# A nanobody against the loop and helix face of an Rrf2 family regulator

An aspartate projected from a short loop of the target, an Rrf2 family transcriptional regulator from Chloroflexota, placing a negative charge beside a patch of alanines and valines. A nanobody (VHH) against this site was varied step by step, with each mutant made from the running best and compared with it. All structures and binding effects described here were predicted by computation, and none was measured.

Target sequence: MSIFQINRRTDYALRILIELAVQADVCLPAREISQRTNVPKAFLHKIMVDLARAGLIQTQPGPGGGLLLSVSTNQINMQQILEAMEGPICLNVCLLRPHECPRDQICPGHDFWGRLQTTIVQQLRATTLADLAAEAVQLRQQPRRRDHIPYVIPGQDVVVNSLPLLRKGEA

Starting nanobody: QLQLVESGGGLVQAGGSLRLSCTASGSAYFMGWFRQGPGKEREFVAVINVKRGNTYYVDSVKGRFTISRDNAKNTLYLQMNSLKSEDTAVYYCAATTEKSLLLYKYWGKGTRVTVSS

In silico complex, binder last:
Amino acid sequence: MSIFQINRRTDYALRILIELAVQADVCLPAREISQRTNVPKAFLHKIMVDLARAGLIQTQPGPGGGLLLSVSTNQINMQQILEAMEGPICLNVCLLRPHECPRDQICPGHDFWGRLQTTIVQQLRATTLADLAAEAVQLRQQPRRRDHIPYVIPGQDVVVNSLPLLRKGEA
Amino acid sequence: QLQLVESGGGLVQAGGSLRLSCTASGSAYFMGWFRQGPGKEREFVAVINVKRGNTYYVDSVKGRFTISRDNAKNTLYLQMNSLKSEDTAVYYCAATTEKSLLLYKYWGKGTRVTVSS
């Protein structure tokens, strides 16, 4: 069980948006997008509905129809993509309605969650779909080395001695 | 067969500006600039969707470099401002004739940019 893990549909939505961003033409048929991204057909319709409802894509009927981005790639950021698929980012319910909890003014947990949420949102807002497309160009030229892992792997860097300290001679 | 000819390279002091040009012999879907610094692998710099005008930049040049195109002259430009020594490289014009931003088939011979401190 993981906390703060995006769902699989969100990862698929990101693949679809990047594919739309790297193609010269405006519009791609849904079947072609599914094939190029390896997004299973079973997920595609619901993802399209959610992205369209959020104003990130639209459909074009008829011959040469399909999916297209509704706005420029530099106007789509990771916050918009995540919230289209996951709903609003909210780390704790007390952040939705400040001052409803009588403990808000003296709660260090409230302040901690607020700072963390702000940091997460700022980083998501700072990365656009255009940025991801540019990174895709770079990675095509120089694929990431397999042994280069510039992030924390969950569970490997946490060596917490949670056992009681057993001092020599105590029993 | 698409031919690309770069020009505008030279020696410039840090903080200075330079404009590179690339003349193309035909049409492309995407045109862009890559660079290769001393002892480094070639890296992406900027690209433009020729028809739609969308632009994409590597993080290290955002806000300093501007890619643009003159459709009448079939010429690609890279305006480089606030140059740093790290920008020293041979700059290559590149183009796709396929519809993918990722597939660069045609390359110029390069133009050398040297940024002195």
């Amino acid at each position: 069980m993981s906390i703060f893990q995006i769902n699989r549909r969100t990862d698929y939505a990101l693949r679809i948006l990047i594919e739309l961003a790297v193609q010269a033409d405006v519009c791609l048929p849904a079947r072609e997008i599914s094939q190029r991204t390896n997004v299973p057909k079973a997920f595609l319709h619901k993802i399209m509905v959610d992205l369209a409802r959020a104003g990130l894509i639209q459909t074009q009927p008829g011959p040469g129809g399909g999916l297209l981005l509704s706005v420029s790639t530099n106007q789509i950021n990771m916050q918009q993509i995540l919230e289209a698929m996951e709903g609003p980012i909210c780390l704790n319910v007390c952040l939705l309605r400040p001052h409803e909890c009588p403990r808000d003014q003296i709660c260090p947990g409230h302040d901690f969650w607020g700072r963390l949420q702000t940091t997460i949102v700022q980083q998501l807002r700072a990365t656009t779909l255009a940025d991801l497309a540019a990174e895709a160009v770079q990675l095509r030229q120089q694929p990431r080395r397999r042994d280069h892992i510039p992030y924390v792997i969950p569970g490997q860097d946490v060596v917490v001695n949670s056992l009681p300290l057993l001092r020599k001679g105590e029993a | 067969q698409l031919q690309l000819v770069e020009s505008g390279g030279g020696l410039v002091q840090a903080g200075g500006s330079l404009r590179l040009s690339c003349t193309a012999s035909g049409s492309a879907y995407f045109m862009g600039w890559f660079r290769q610094g001393p002892g480094k692998e070639r890296e992406f710099v900027a690209v433009i969707n020729v028809k739609r005008g969308n632009t994409y930049y590597v993080d290290s040049v955002k806000g300093r470099f501007t890619i643009s195109r003159d459709n009448a002259k079939n010429t690609l430009y890279l305006q480089m401002n606030s140059l740093k020594s790290e920008d020293t490289a041979v700059y290559y014009c590149a183009a796709t004739t396929e519809k993918s931003l990722l597939l660069y088939k045609y390359w110029g011979k390069g133009t050398r940019v040297t940024v002195s401190s």

Numbering runs sequentially along each chain and follows no antibody scheme. At the start, binder Y29 and F30 rested on target A24, next to the loop aspartate, D25. Binder F34, F44, Y56, L101 and L102 lay along the target helix that includes A130 to Q141.

## The D25 loop and the neighbouring helix

The first mutant was N54->D/K99->R/L103->Y. Binder K99 had paired its backbone with that of target A24 and formed a salt bridge with D25, while binder N54 and L103 only grazed target S72 and R140, respectively. The combination was predicted to strengthen binding and became the running best. R99 kept the backbone pairing and salt bridge, D54 lay lightly against target S72 and T73, and Y103 found no stable partner. These contacts did not explain the gain.

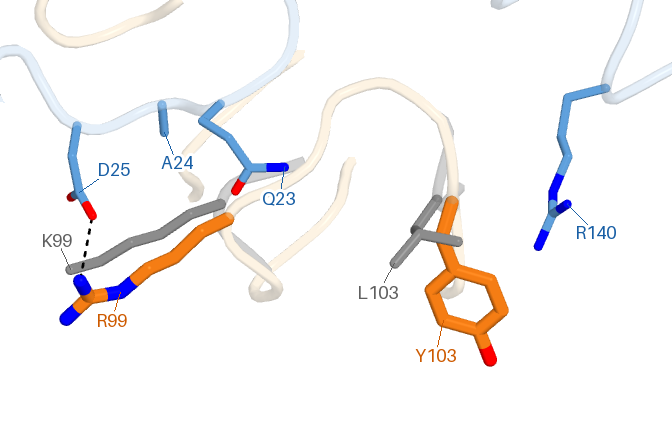
K99->R and L103->Y near target Q23, A24, D25 and R140, with old side chains gray, new ones orange and target residues blue. Each close-up shows one of several predicted models, with close polar atoms joined by dashes; some don't hold up in repeat predictions, and the text doesn't count them.

L101->T/L102->S replaced adjacent leucines. Binder L101 had shared a backbone hydrogen bond with target V22 and nestled against V22 and V137, while L102 covered target A136 and V137. This mutant scored far below the running best. T101 merely brushed target V22 and R140, and S102 brushed R140. The short polar side chains probably left the nonpolar patch poorly covered, a loss that new bonds from binder N49 and K51 to the loop did not offset.

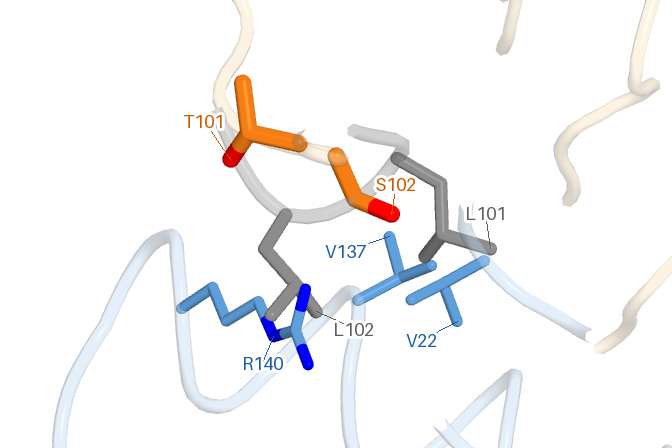
L101->T/L102->S near target V22, V137 and R140, with the old binder laid onto the new pose.

In A28->S, the original alanine had no lasting contact with the target. The replacement was expected to enhance affinity and was carried forward. Serine made no lasting contact either, and binder F34 lost its packing against target V137, so the interface offered no evident reason for the improvement.

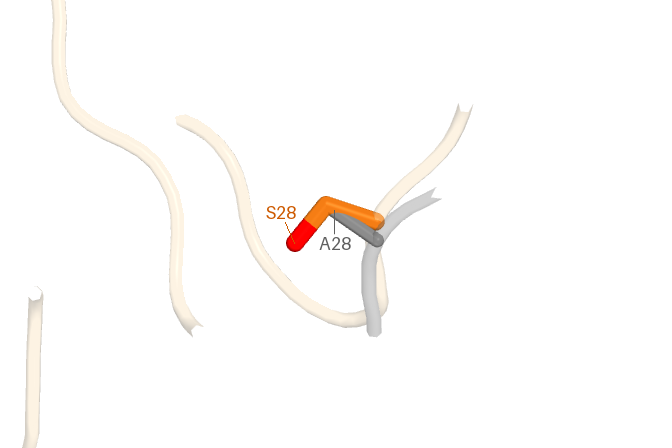
A28->S, with no target residue close enough to be drawn.

## The loop backbone and the R140 edge

N49->K lengthened a binder residue that had only skimmed target Q23 and A24. It was predicted to weaken binding and was set aside. The lysine hydrogen-bonded to both backbones and leaned on A24, but binder R52 lost its bond to the backbone of target L20. The new bonds may not have repaid the cost of removing water from a charged group in that geometry.

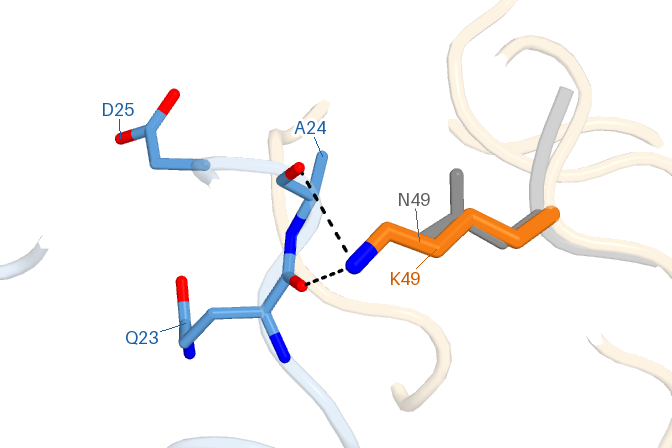
N49->K beside target Q23, A24 and D25.

R52->T/R99->G/Y103->R came next. Binder R52 had bonded to the backbone of target L20 and A21 and lain against V26; R99 held target A24 and D25; and Y103 by now rested on target R140. A large drop in affinity was expected, and the mutant could not be placed reliably on the target. Glycine may have loosened the binder loop, or the new arginine may have repelled R140, but no single cause could be assigned.

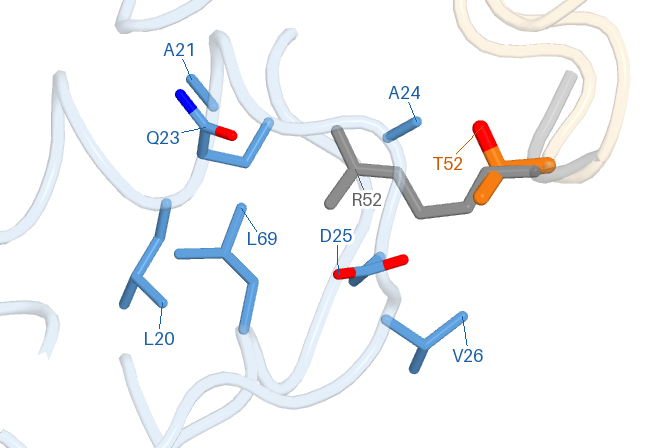
R52->T near target L20, A21 and V26, with the mutant laid onto the earlier design's pose.

With L102->E, a carboxylate took the place of the leucine covering target A136 and V137. The mutant scored below the running best. Glutamate packed against target R140 and formed a salt bridge with it, while binder Y103 lost its hold on that arginine. An ion pair competing with water was probably a poor exchange for nonpolar contact with the helix.

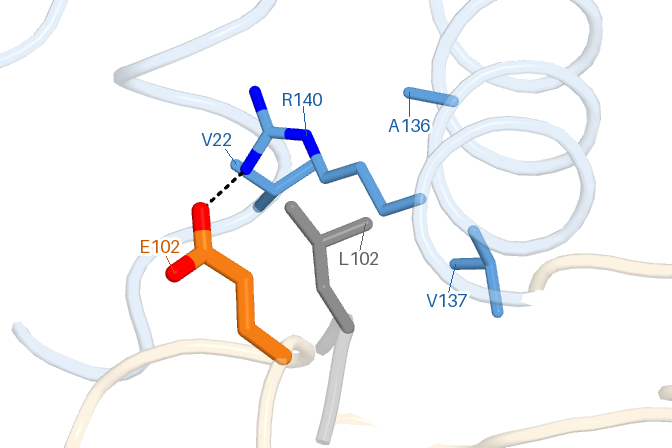
L102->E among target V22, A136, V137 and R140.

N49->F put an aromatic ring where asparagine had lightly touched target Q23 and A24. This was expected to reduce affinity. The ring settled on A24, but binder R52 lost contacts with target L20 and V26, and binder D54 lost its bond to the backbone of target T73. The added bulk seemed to disturb its neighbours without supplying hydrogen bonds of its own.

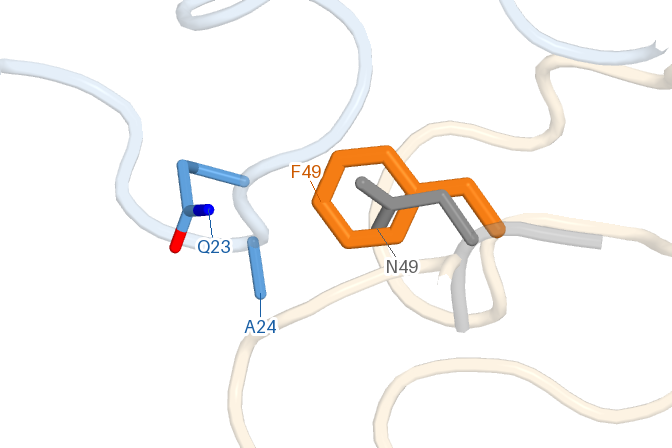
N49->F beside target Q23 and A24.

## The backbone pairings at A24 and V22

In T55->I/R99->F/Y103->W, binder T55 had been at the fringe of target A130, R99 had engaged target A24 and D25, and Y103 had lain on target R140. The set was predicted to weaken binding greatly, and no dependable bound arrangement emerged. The larger rings may have been hard to accommodate together, although there were no contacts to support that inference.

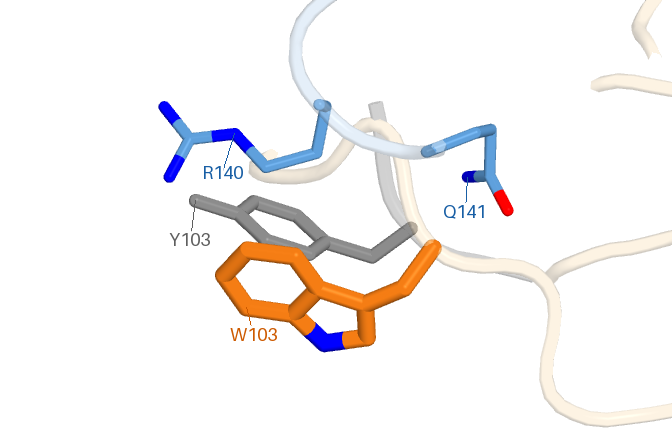
Y103->W near target R140 and Q141, with the mutant laid onto the earlier design's pose.

R99->K restored the original lysine in place of an arginine that paired with the backbone of target A24 and bridged to D25. It scored about level with the running best, so arginine stayed. Lysine reproduced both interactions, suggesting that the first mutant's gain had owed more to position 54 or 103.

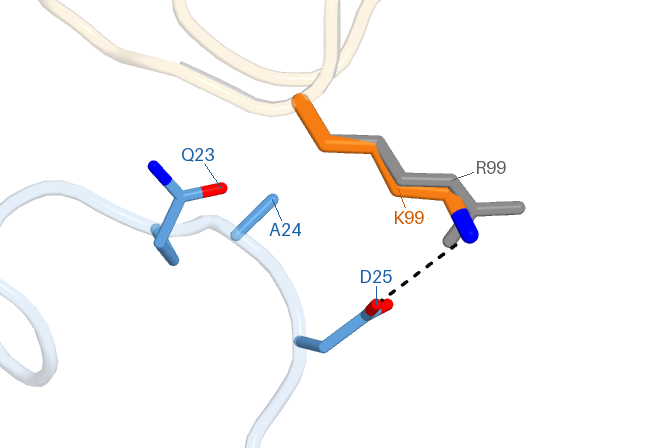
R99->K beside target Q23, A24 and D25.

L101->R/Y103->D/Y104->L altered the binder's third antigen-binding loop. L101 had sat among target V22, A133 and V137, Y103 had rested on target R140, and Y104 had just reached target V137. The result scored far below the running best. Neither R101 nor D103 kept a stable contact, L104 grazed target Q141, and binder L102 came away from A136. A charge at 101 probably suited the nonpolar patch badly, though the other replacements may have contributed.

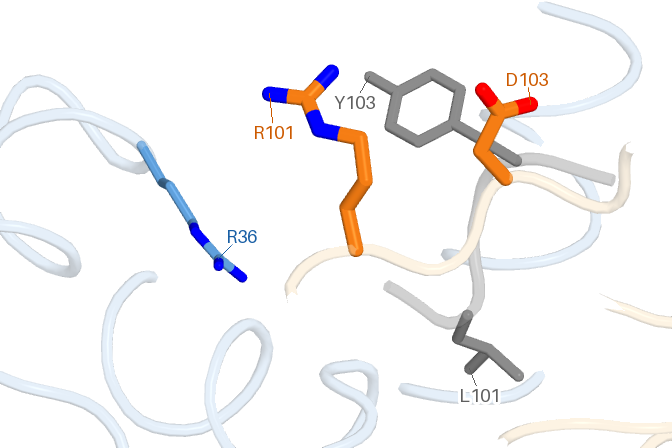
L101->R and Y103->D with target R36, the old binder laid onto the new pose.

L101->Q/Y103->D changed the same leucine between the target valines and the same tyrosine on R140. Affinity was expected to fall steeply. Yet Q101 retained the backbone pairing with target V22, touched both valines and bonded to the backbone of A133, while D103 formed a salt bridge with target R140. Burying a polar amide may have been costly, as may the loss of hydrogen bonds between binder D54 and target T73. Plausible contacts alone did not ensure a favorable prediction.

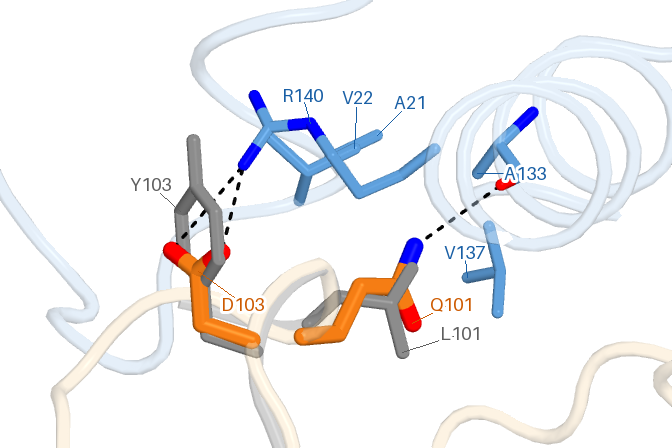
L101->Q/Y103->D among target V22, A133, V137 and R140.

F30->Y/R99->G involved the binder ring lying on target Q23 and A24 and the arginine attached to A24 and D25. The pair was predicted to weaken binding severely, leaving no trustworthy placement. An added hydroxyl might have crowded the target loop, or glycine's flexibility might have made the backbone pairing more costly.

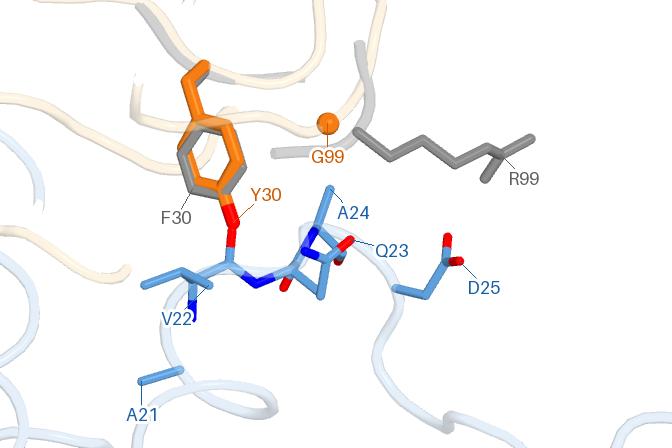
F30->Y/R99->G near target A21 to D25, with the mutant laid onto the earlier design's pose.

L101->Y changed only the leucine that paired with target V22 and fitted against V22, A133 and V137. It scored far below the running best, and its position on the target was uncertain. One replacement at 101 was therefore enough for a large predicted loss, probably because tyrosine was too large and rigid for the space.

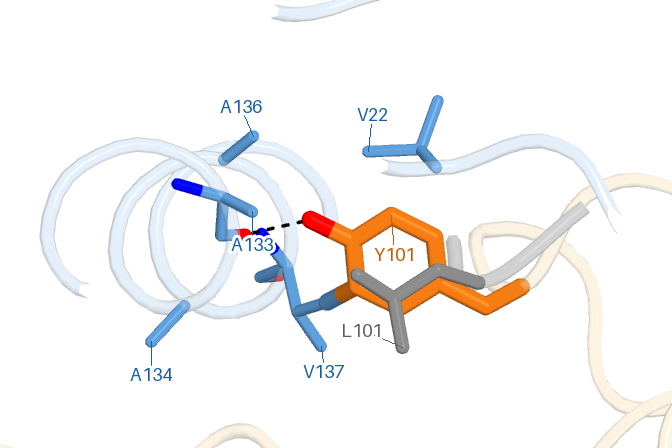
L101->Y near target V22, A133, A134, A136 and V137.

## Around D25 and its flanking residues

N49->K/Y104->M combined replacements at two marginal contacts, binder N49 near target Q23 and A24, and binder Y104 near target V137. The mutant scored above the running best and succeeded it. K49 hydrogen-bonded to the backbone of target L20, A21 and Q23 and formed a salt bridge with D25, which binder R99 relinquished. Binder K51 also engaged D25, whereas M104 had no persistent contact.

Because N49->K alone had scored lower on the same background, the replacement at 104 made the difference between those two mutants. It may have acted indirectly, letting the binder settle so that lysine reached further into the loop, but it was never tried alone.

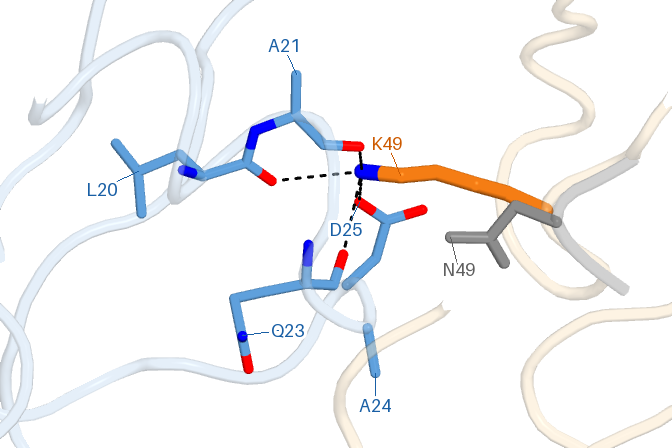
N49->K among target L20, A21, Q23, A24 and D25.

Before R99->Y/Y103->V, binder R99 still paired with the backbone of target A24 but now bridged to E32, and Y103 packed against and hydrogen-bonded to target R140. Predicted affinity was essentially unchanged, and the mutant was not adopted. Y99 preserved the backbone pairing and lay on target V26, while V103 made no steady contact. With K49 serving D25, the charge at 99 appeared dispensable, as did the ring at 103.

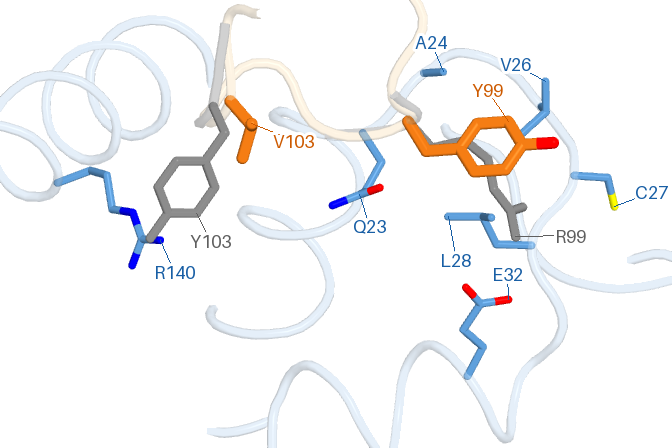
R99->Y/Y103->V near target A24, V26, E32 and R140.

R99->K was also tried on this background, replacing the arginine linked to target A24 and E32. It scored much the same as the running best, which was retained. Lysine kept the backbone pairing and traded the salt bridge for contact with target V26, again suggesting that the main chain mattered more here than a particular ion pair.

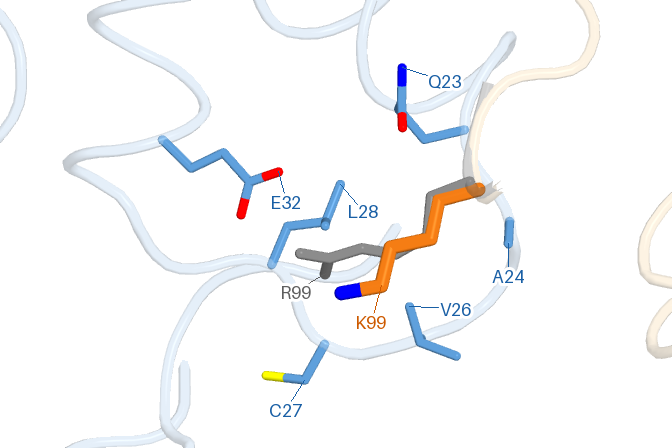
R99->K near target A24, V26 and E32.

F30->Y/L101->A replaced the ring on target Q23 and A24 together with the leucine against target V22 and V137. It was expected to reduce affinity sharply, and no reliable complex was obtained. Alanine was probably too small to fill the leucine's place, although the tyrosine, never tested alone, may have shared responsibility.

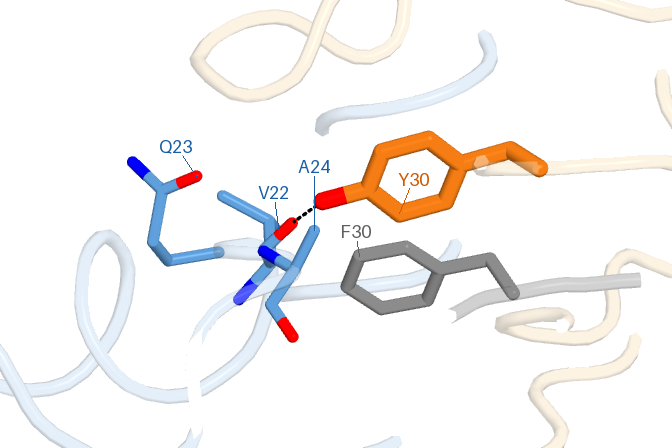
F30->Y beside target V22, Q23 and A24.

## The interface as a whole

The overall best design carried A28->S/N49->K/N54->D/K99->R/L103->Y/Y104->M. It scored far above the starting nanobody, and its interface was predicted with confidence.

Final nanobody: QLQLVESGGGLVQAGGSLRLSCTASGSSYFMGWFRQGPGKEREFVAVIKVKRGDTYYVDSVKGRFTISRDNAKNTLYLQMNSLKSEDTAVYYCAATTERSLLYMKYWGKGTRVTVSS

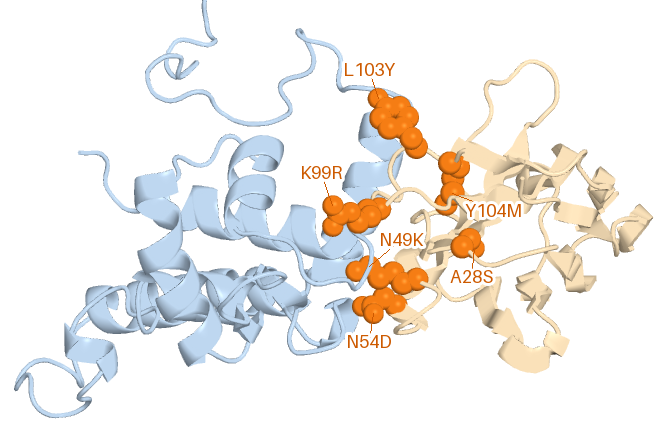
The final complex, with the target pale blue, the binder pale orange and side chains that differ from the start as orange spheres.

The predictions favored an aliphatic centre, with binder L101 and L102 covering target V22, A136 and V137. Every mutant that changed L101 scored far lower, though only tyrosine was tested alone. Binder F44 and Y56 extended the cover along the helix but were never varied.

At the target loop, the models favored backbone pairing from binder 99 to A24 and from binder 101 to V22, along with a positive partner for D25. Lysine at 49 filled that role to advantage only alongside M104. Position 99 accepted arginine or lysine and, in the later background, tyrosine with V103. At the rim, binder D54 hydrogen-bonded to target S72 and T73, and S28 was favored for reasons the contacts did not reveal.

The predictions argued against small, polar, charged or aromatic residues at 101, glutamate at 102 and phenylalanine at 49. Glycine or phenylalanine at 99 and tyrosine at 30 were suspect, but only on the evidence of combined replacements. Neither mutant that gained a salt bridge to target R140 made up for what it gave away, so the predictions favored keeping the leucines on the nonpolar patch and arranging polar contacts around them.